Side-chain substitutions in an antibody Fv directed at a HIT family protein

The target, a HIT family protein from Hyphomicrobiales: MQLTDAYDPQNIFARILRDEMPSIRVYEDEMTLAFMDIMPQTPGHVLVIPRAASTNFLTISPEDAAAVMSTAHKLAPAVQHAMQAPGFMVAQLNGSAAGQTVPHYHMHIIPRHEGLEMLGHGTQMADMDELAEIAKRIRAALT

The starting Fv, with its heavy-chain and light-chain variable domains: VH: EVQLVESGGGLVQPGGSLRLSCAASGFNVSYDLIHWVRQAPGKGLEWVGLILPALGLSIYDPKFQDRATISADNSKNTAYLQMNSLRAEDTAVYYCAREYKMNMDYWGQGTLVTVSS VL: DIQMTQSPSSLSASVGDRVTITCRASRDIENYLNWYQQKPGKAPKVLIYYTNKLAEGVPSRFSGSGSGTDYTLTISSLQPEDFATYYCLQNYLMKFTFGQGTKVEIK

Folding the sequences together gives this model.
């Protein structure tokens, strides 16, 4: 995918937003949605997306980008606590050259532990029962 | 018009392998879940697995995890089920189905696989 | 994993009867439960998804209800074309399990 590609409304995240695909949600508000990555780089990997149709960082409005960052800032402590992680990444990837695989703007929150390597995107599906349990812990940590 | 057509069924010996095709038309296989479901003669429906080509994601019932492979060729708009180490109990009609909005809304007519010596 | 127990395995009914079929899951499936109809020699056809949502083109005499582990398909007034086998399917957490089926036969 190229940085100049038109938004594709059939992408998986757009379908999640329309309730056409299942997701394990951990937070949502008027402008954003956060859910568990089912092919996580590490356990507890969360995605934060705008509800607005934006392909990448070049096309997202400043207001929507700020909302995504605000949601990520709120979620990071909850993810850290749920995973007892000594560190975490907050990252975004723009264009396939940088590793973007879904053409809907998204921010990653990736827990990190010493000695654990990150898995590549799409290499291993999570155990869905474990993922649901992690999501419960994240949601509990937000309240 | 959405259609799914299964093919590749037939007679195989125990221990053999088979590759089934699910040719889709009227929609893009890359963006939908494609399921494989089978039905032994006189028996109920049994879920085998699925593919979501856009994510490179294949999921299997644990019963088939070690001998089934589901793949897709987006240029042919076709999904595939490869089954190895076939047994008599694998005799069934095999269906493919599209999942859209969390239900299997379109099904093929099925292809019969018979495992017999 | 998630087991589905469907009952009854068969029933006999007359045109105009109210028919009730139940499915019980081995754990809470959070309403991720679909219903399918299958006639002899045909592929299944979806009737109900997400417990109570009617699929496109399905007559309103079909309805679904339930929560947690217990789910029900109801046919309010059985028609001649409703004599078929019915299956529930749970689709919770990207896991998929059919019930054993319920054959509805003419009395």
């Amino acid at each position: 995918m190229q940085l100049t590609d038109a938004y594709d409304p059939q992408n998986i995240f757009a379908r999640i937003l329309r309730d056409e695909m299942p997701s394990i949600r951990v937070y949502e508000d008027e402008m954003t949605l956060a859910f568990m990555d089912i092919m996580p780089q590490t356990p507890g990997h969360v995605l934060v997306i705008p509800r607005a149709a934006s392909t990448n960082f070049l096309t997202i409005s400043p207001e929507d980008a700020a909302a995504v960052m605000s949601t990520a800032h709120k979620l990071a402590p909850a993810v850290q606590h749920a995973m007892q992680a000594p560190g975490f990444m907050v990252a975004q990837l723009n264009g396939s050259a940088a590793g973007q695989t879904v053409p809907h703007y998204h921010m990653h929150i990736i827990p990190r532990h010493e000695g654990l390597e990150m898995l590549g995107h799409g290499t291993q599906m999570a155990d869905m029962d474990e993922l649901a349990e992690i999501a419960k812990r994240i949601r509990a940590a937000l309240t | 018009e959405v259609q799914l057509v299964e093919s590749g069924g037939g007679l195989v010996q125990p221990g053999g392998s088979l590759r089934l095709s699910c040719a889709a038309s009227g929609f893009n296989v890359s963006y939908d879940l494609i399921h494989w479901v089978r039905q032994a003669p006189g028996k109920g429906l049994e879920w085998v697995g699925l593919i979501l080509p856009a994510l490179g994601l294949s999921i299997y019932d644990p019963k088939f995890q070690d001998r089934a492979t589901i793949s897709a060729d987006n240029s042919k708009n076709t999904a595939y089920l490869q089954m190895n180490s076939l047994r008599a109990e694998d005799t069934a009609v095999y269906y493919c189905a599209r999942e859209y909005k969390m239900n299997m809304d379109y099904w093929g007519q099925g292809t019969l696989v018979t495992v017999s010596s | 994993d998630i087991q589905m127990t469907q009952s009854p395995s068969s029933l006999s009914a007359s045109v105009g009867d109210r028919v009730t079929i139940t499915c019980r899951a081995s754990r809470d499936i959070e309403n991720y439960l679909n219903w399918y109809q299958q006639k002899p020699g045909k592929a299944p056809k979806v009737l109900i998804y997400y417990t109570n949502k009617l699929a496109e083109g399905v007559p309103s005499r079909f309805s679904g209800s339930g929560s947690g582990t217990d789910y029900t398909l109801t046919i309010s007034s059985l028609q001649p074309e409703d004599f078929a086998t019915y299956y529930c399917l749970q689709n919770y957490l990207m896991k998929f399990t059919f019930g054993q089926g319920t054959k509805v036969e003419i009395k």

The site on the target combines an N-terminal stretch, from D8 to I24, with the loop residues I38, M39 and M125 and a later helix bearing M128, D129 and A132. It mixes charged groups with a methionine-rich hydrophobic surface. All structures here are modeled, and every effect on binding is a prediction drawn from them, not a measurement. Residues are numbered sequentially along each chain, without a standard antibody scheme.

In the starting complex, heavy-chain Y31 hydrogen-bonds to target D8, and heavy-chain D32 forms a salt bridge with target R15. The heavy-chain CDR-H2 loop lays aliphatic side chains against target I12, M39 and M125, while CDR-H3 meets target R15 and E20 to P22. Light-chain L93 and M94 cover the area around target M128, and light-chain R27 and K95 pair with target D129. Each variant is built on the best design so far, the incumbent, and compared with it.

Engineered into the starting design, heavy-chain M104F is predicted to loosen binding. Neither methionine nor phenylalanine at this CDR-H3 position makes steady contact with the target, but light-chain L93 loses its contact with target I24. The rigid ring may act indirectly, by shifting neighboring loops. The starting design remains the incumbent.

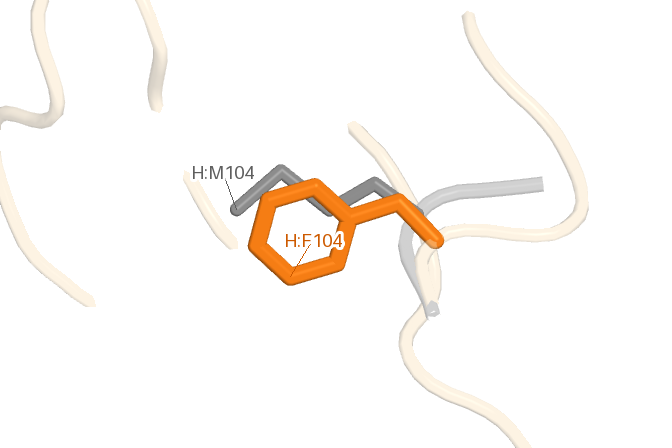
Heavy-chain M104F, with the old side chain in gray and the new one in orange; target residues, blue in these close-ups, are too distant to appear here. In every panel, a dashed line is a polar contact in that particular model; the text goes by what most predictions agree on, which may be fewer bonds.

With heavy-chain S30F/M102H and light-chain K95Q, predicted binding is better than that of the incumbent. In CDR-H3, heavy-chain M102 lies against target M21 and P22, whereas the histidine hydrogen-bonds to target D19, including its backbone. An imidazole can donate and accept hydrogen bonds, which suits this acidic loop. Light-chain K95Q reduces a salt bridge with target D129 to a glancing contact, and heavy-chain position 30 has no lasting contact in either form. The new hydrogen bonds are a plausible source of the gain, although the substitutions are not tested separately. All three are carried forward.

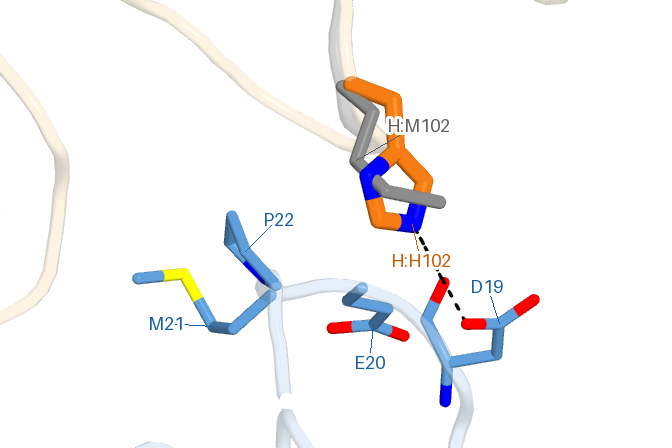
Heavy-chain M102H beside target D19, E20, M21 and P22.

The modeled effect of light-chain N52D on target engagement is about neutral. This CDR-L2 residue stays clear of the target as either an amide or a carboxylate, so the added charge has no evident partner there. The incumbent is unchanged.

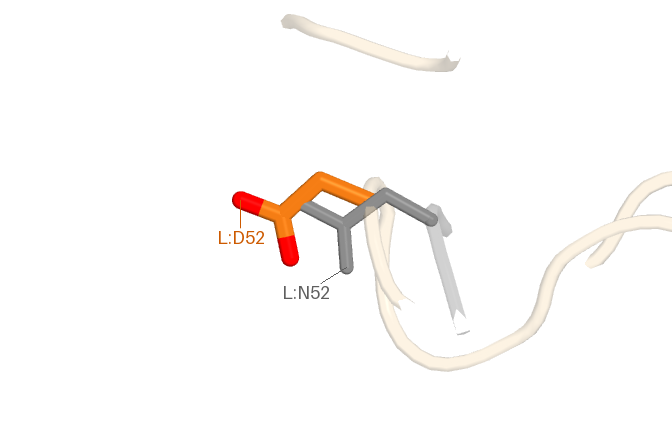
Light-chain N52D, with no target residue near enough to be drawn.

Introducing heavy-chain D32Q/H102W together with light-chain R27H is predicted to loosen binding severely. The variant cannot be placed reliably on the target, so only the incumbent's contacts can guide an explanation. Glutamine lacks the charge with which heavy-chain D32 pairs with target R15. Tryptophan is much bulkier than the histidine that bonds to target D19. At light-chain position 27, a short and mostly neutral histidine is a poor stand-in for the arginine that reaches target D129. Any of these changes could be responsible, and none is kept.

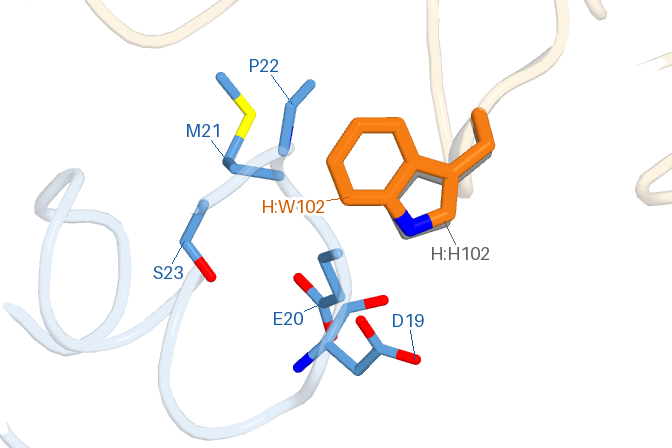
Heavy-chain H102W, laid onto the earlier design's pose, near target D19, E20, M21, P22 and S23.

After heavy-chain L52I, computed binding is on par with that of the incumbent. The CDR-H2 leucine touches target I12 and M21, while isoleucine, which branches closer to the backbone, retains only M21. Heavy-chain Y31 also loses target N11 and heavy-chain A54 loses target I12, but heavy-chain L55 gains target M39. The hydrophobic patch seems able to rearrange around a side chain of the same size. With no clear benefit, leucine stays.

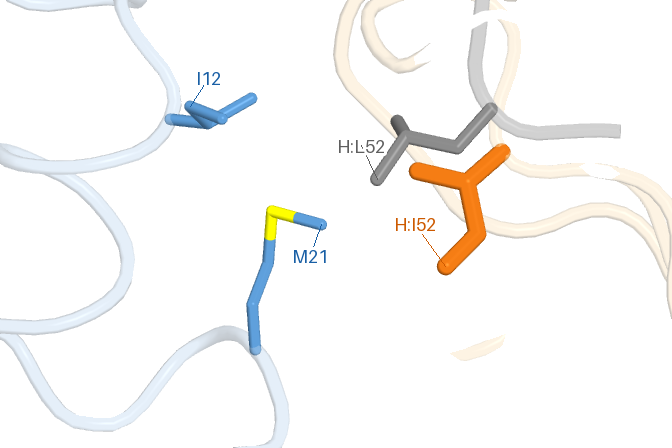
Heavy-chain L52I with target I12 and M21.

For heavy-chain G56N/Y100F, the prediction is improved engagement of the target. The CDR-H2 asparagine just brushes target M39, where glycine makes no steady contact. In CDR-H3, tyrosine lies against target R15 and E20, and phenylalanine keeps only E20, while heavy-chain H102 now also rests against target D19. Removing the hydroxyl may let the loop settle more closely, but the contacts do not show which substitution matters. The pair becomes part of the incumbent.

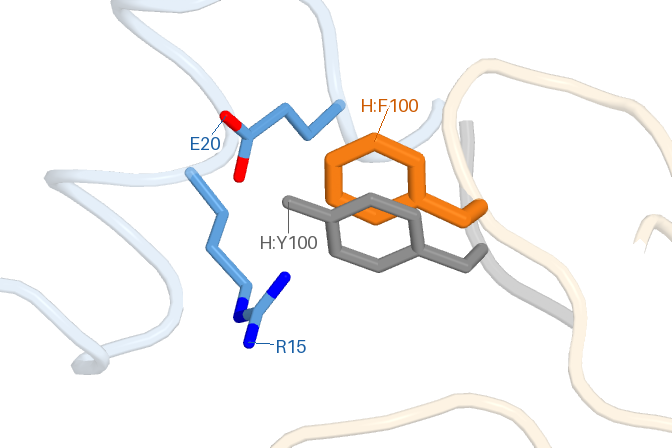
Heavy-chain Y100F with target R15 and E20.

Engineered into this incumbent, heavy-chain Y31F/L52M/A54T weakens predicted binding. Without its hydroxyl, the CDR-H1 ring at position 31 loses the hydrogen bond to target D8. It also leaves target N11, though it stays against Q10 and makes a backbone hydrogen bond with R15. Heavy-chain M52 trades target I12 for P22 while keeping M21, and heavy-chain T54 touches target I12 as alanine does. Heavy-chain H102 no longer rests so closely against target D19. The missing bond to D8 is a reasonable suspect, but its share cannot be separated from the rest. The variant is set aside.

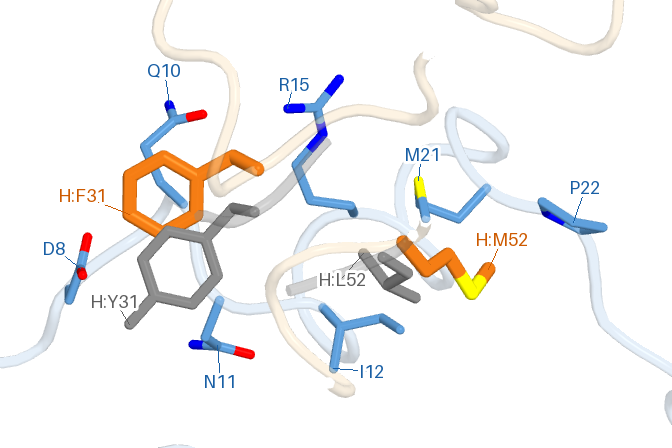
Heavy-chain Y31F/L52M among target D8, Q10, N11, I12, R15, M21 and P22.

Binding after light-chain N31G is expected to match that of the incumbent. The CDR-L1 asparagine has no persistent contact with the target, and glycine adds none, so removing the side chain appears to cost little. The substitution is not adopted.

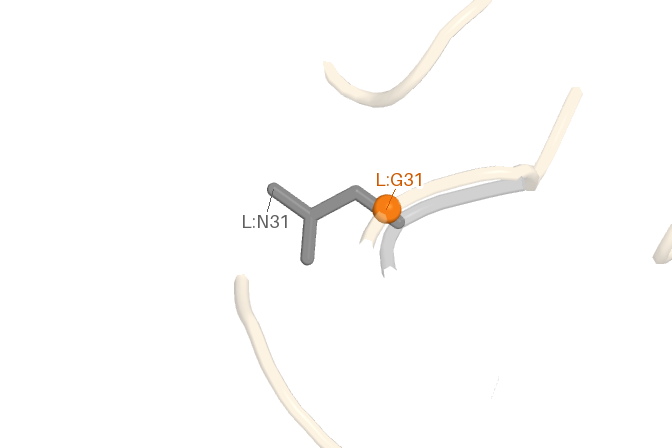
Light-chain N31G, which has no target residue close enough to show.

The predicted effect of heavy-chain I59F/K101P is a large reduction in engagement. The model finds no dependable bound arrangement. In the incumbent, heavy-chain I59 of CDR-H2 sits against target M125, and heavy-chain K101 of CDR-H3 lies along target E20, their backbones joined by a hydrogen bond. A phenyl ring could crowd the first contact. Proline, which restricts the backbone and lacks an amide hydrogen, could distort the second. Neither substitution is retained.

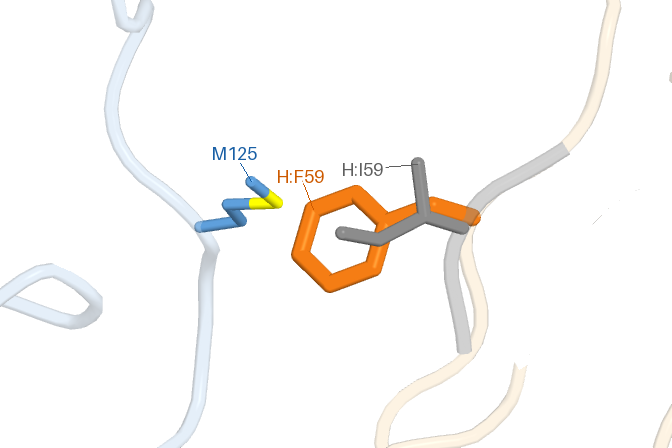
Heavy-chain I59F, laid onto the earlier design's pose, beside target M125.

Introduced alone, heavy-chain I59F is predicted to loosen binding drastically. Again no reliable complex emerges. This substitution is therefore enough to account for the previous result, and the effect of K101P remains unknown. The space beside target M125 probably accepts a compact, branched side chain but not a broad, flat one, even though both are hydrophobic. Isoleucine stays.

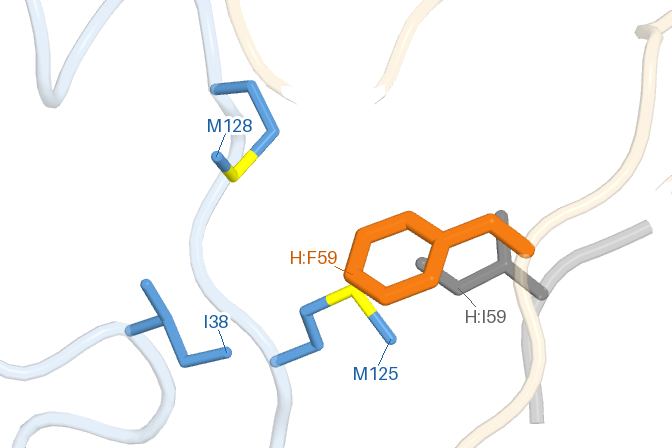
Heavy-chain I59F with target I38, M125 and M128.

When heavy-chain M104F is applied to the present incumbent, modeled binding is better than without it. As before, neither side chain makes steady contact with the target, but this time the contact between light-chain L93 and target I24 is not lost. The background now includes F100 and H102 in the same heavy-chain loop, so the ring may support CDR-H3 differently, although the contacts do not explain the gain. The same substitution can evidently have opposite predicted effects in different backgrounds. It is carried forward.

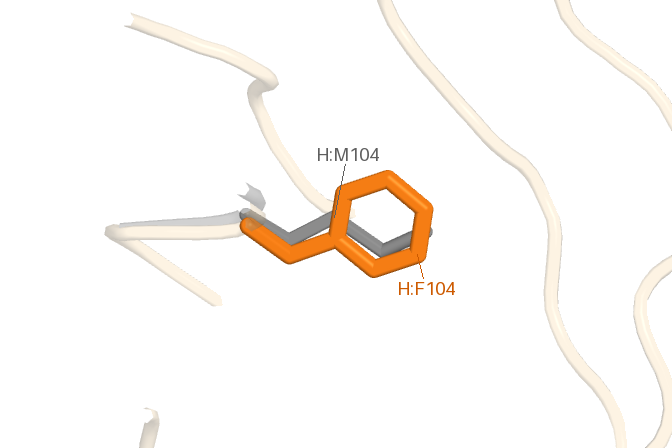
Heavy-chain M104F, with no target residue within drawing range.

With heavy-chain L52F/L57Q, predicted engagement falls far below that of the incumbent. Heavy-chain F52 leaves target I12 and spreads over M21, P22 and M125. Heavy-chain Q57 keeps the leucine's contacts with target M39 and M125, but places a polar amide between these nonpolar side chains. Heavy-chain Y31 loses both its hydrogen bond to target D8 and its contact with N11, and heavy-chain A54 loses target I12. In return, heavy-chain L55 reaches target M39 and light-chain Q95 hydrogen-bonds to target D129. The pattern suggests that the Fv shifts away from the target's N-terminal stretch, though either substitution could bear the cost. The incumbent stands.

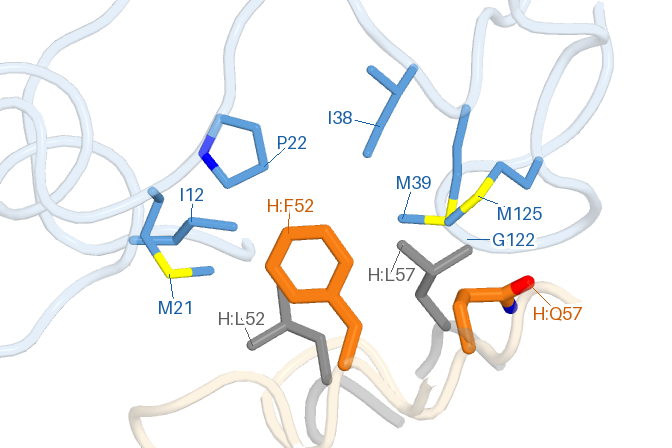
Heavy-chain L52F/L57Q with target I12, M21, P22, I38, M39, G122 and M125.

Engineered into the incumbent, heavy-chain L55V is expected to loosen binding. Valine keeps the leucine's contact with target I12 and adds one with M39, but the neighboring heavy-chain A54 loses I12. The shorter, beta-branched side chain may change how the tip of CDR-H2 sits, which the added contact does not offset. Leucine is retained.

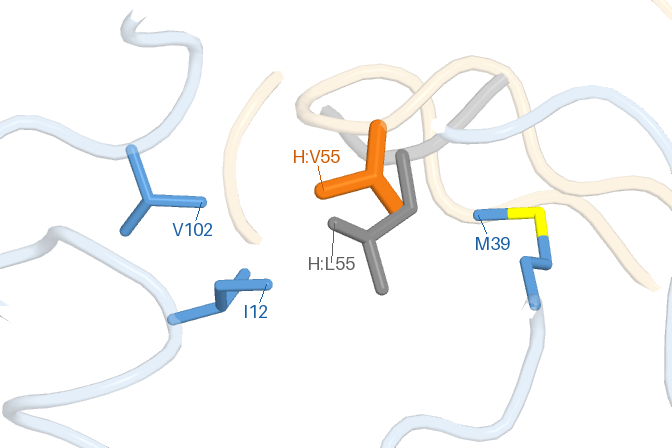
Heavy-chain L55V near target I12, M39 and V102.

After light-chain F96Y, computed binding surpasses that of the incumbent. The CDR-L3 phenylalanine has no steady contact with the target, whereas tyrosine grazes target P22. The hydroxyl may fill a little space at the interface while preserving the ring's packing within the Fv, though so light a contact is only a partial explanation. The substitution joins the incumbent.

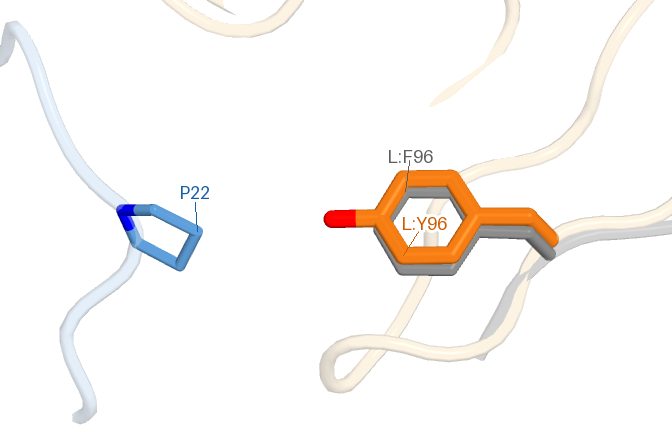
Light-chain F96Y beside target P22.

The predicted effect of heavy-chain L57W on engagement is a steep decline. Tryptophan keeps the leucine's contacts with target M39 and M125 and adds I38. Light-chain M94 also reaches target I38, and light-chain Q95 gains a contact with target M128 and a hydrogen bond to D129. These gains do not explain the outcome. One possibility is that the large indole forces a poorer overall fit, since touching more residues does not guarantee better complementarity. The variant is discarded.

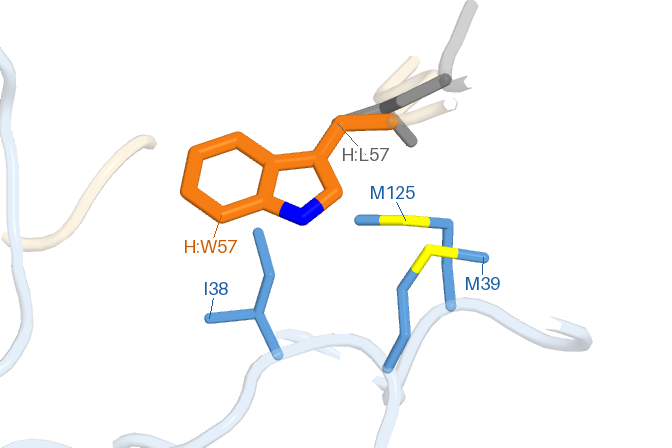
Heavy-chain L57W with target I38, M39 and M125.

The best design overall carries heavy-chain S30F/G56N/Y100F/M102H/M104F and light-chain K95Q/F96Y. It is predicted to bind far better than the starting Fv, and its interface is modeled with confidence.

The final sequence: VH: EVQLVESGGGLVQPGGSLRLSCAASGFNVFYDLIHWVRQAPGKGLEWVGLILPALNLSIYDPKFQDRATISADNSKNTAYLQMNSLRAEDTAVYYCAREFKHNFDYWGQGTLVTVSS VL: DIQMTQSPSSLSASVGDRVTITCRASRDIENYLNWYQQKPGKAPKVLIYYTNKLAEGVPSRFSGSGSGTDYTLTISSLQPEDFATYYCLQNYLMQYTFGQGTKVEIK

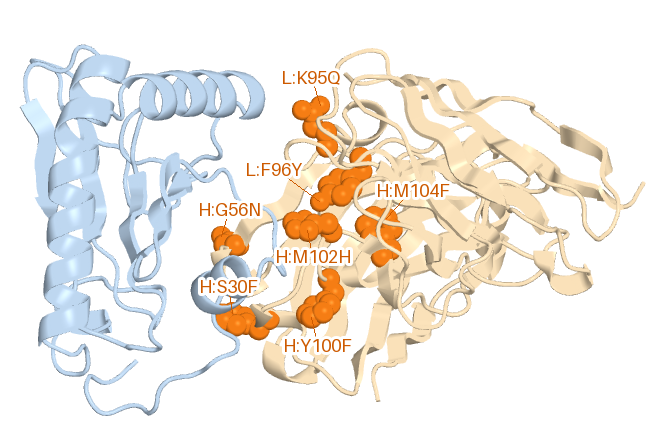
The final complex, with the target in pale blue, the Fv in pale orange and the side chains that differ from the start as orange spheres.

Against this target, the predictions favor polar partners for the charged residues and moderately sized aliphatic side chains for the hydrophobic surface. The favored polar set is heavy-chain Y31 for target D8, heavy-chain D32 for R15, heavy-chain H102 for D19 and light-chain R27 for D129, with heavy-chain F100 and K101 lying along target E20. Support for these comes from the modeled contacts and from combined substitutions, so their individual contributions are uncertain.

On the hydrophobic side, the predictions favor leucine or isoleucine at heavy-chain 52 near target M21, leucine over valine at heavy-chain 55, leucine at heavy-chain 57 against target M39 and M125, and isoleucine at heavy-chain 59 against M125. Heavy-chain L33 and A54 and light-chain L93 and M94 complete the cover from target I12 and P22 to M128 and A132. Tyrosine is preferred at light-chain 96, as is phenylalanine at heavy-chain 104 once the earlier substitutions are present. The clearest things to avoid are tryptophan at heavy-chain 57 and phenylalanine at heavy-chain 59, each of which alone greatly weakens predicted binding. Removing several polar partners at once is also disfavored.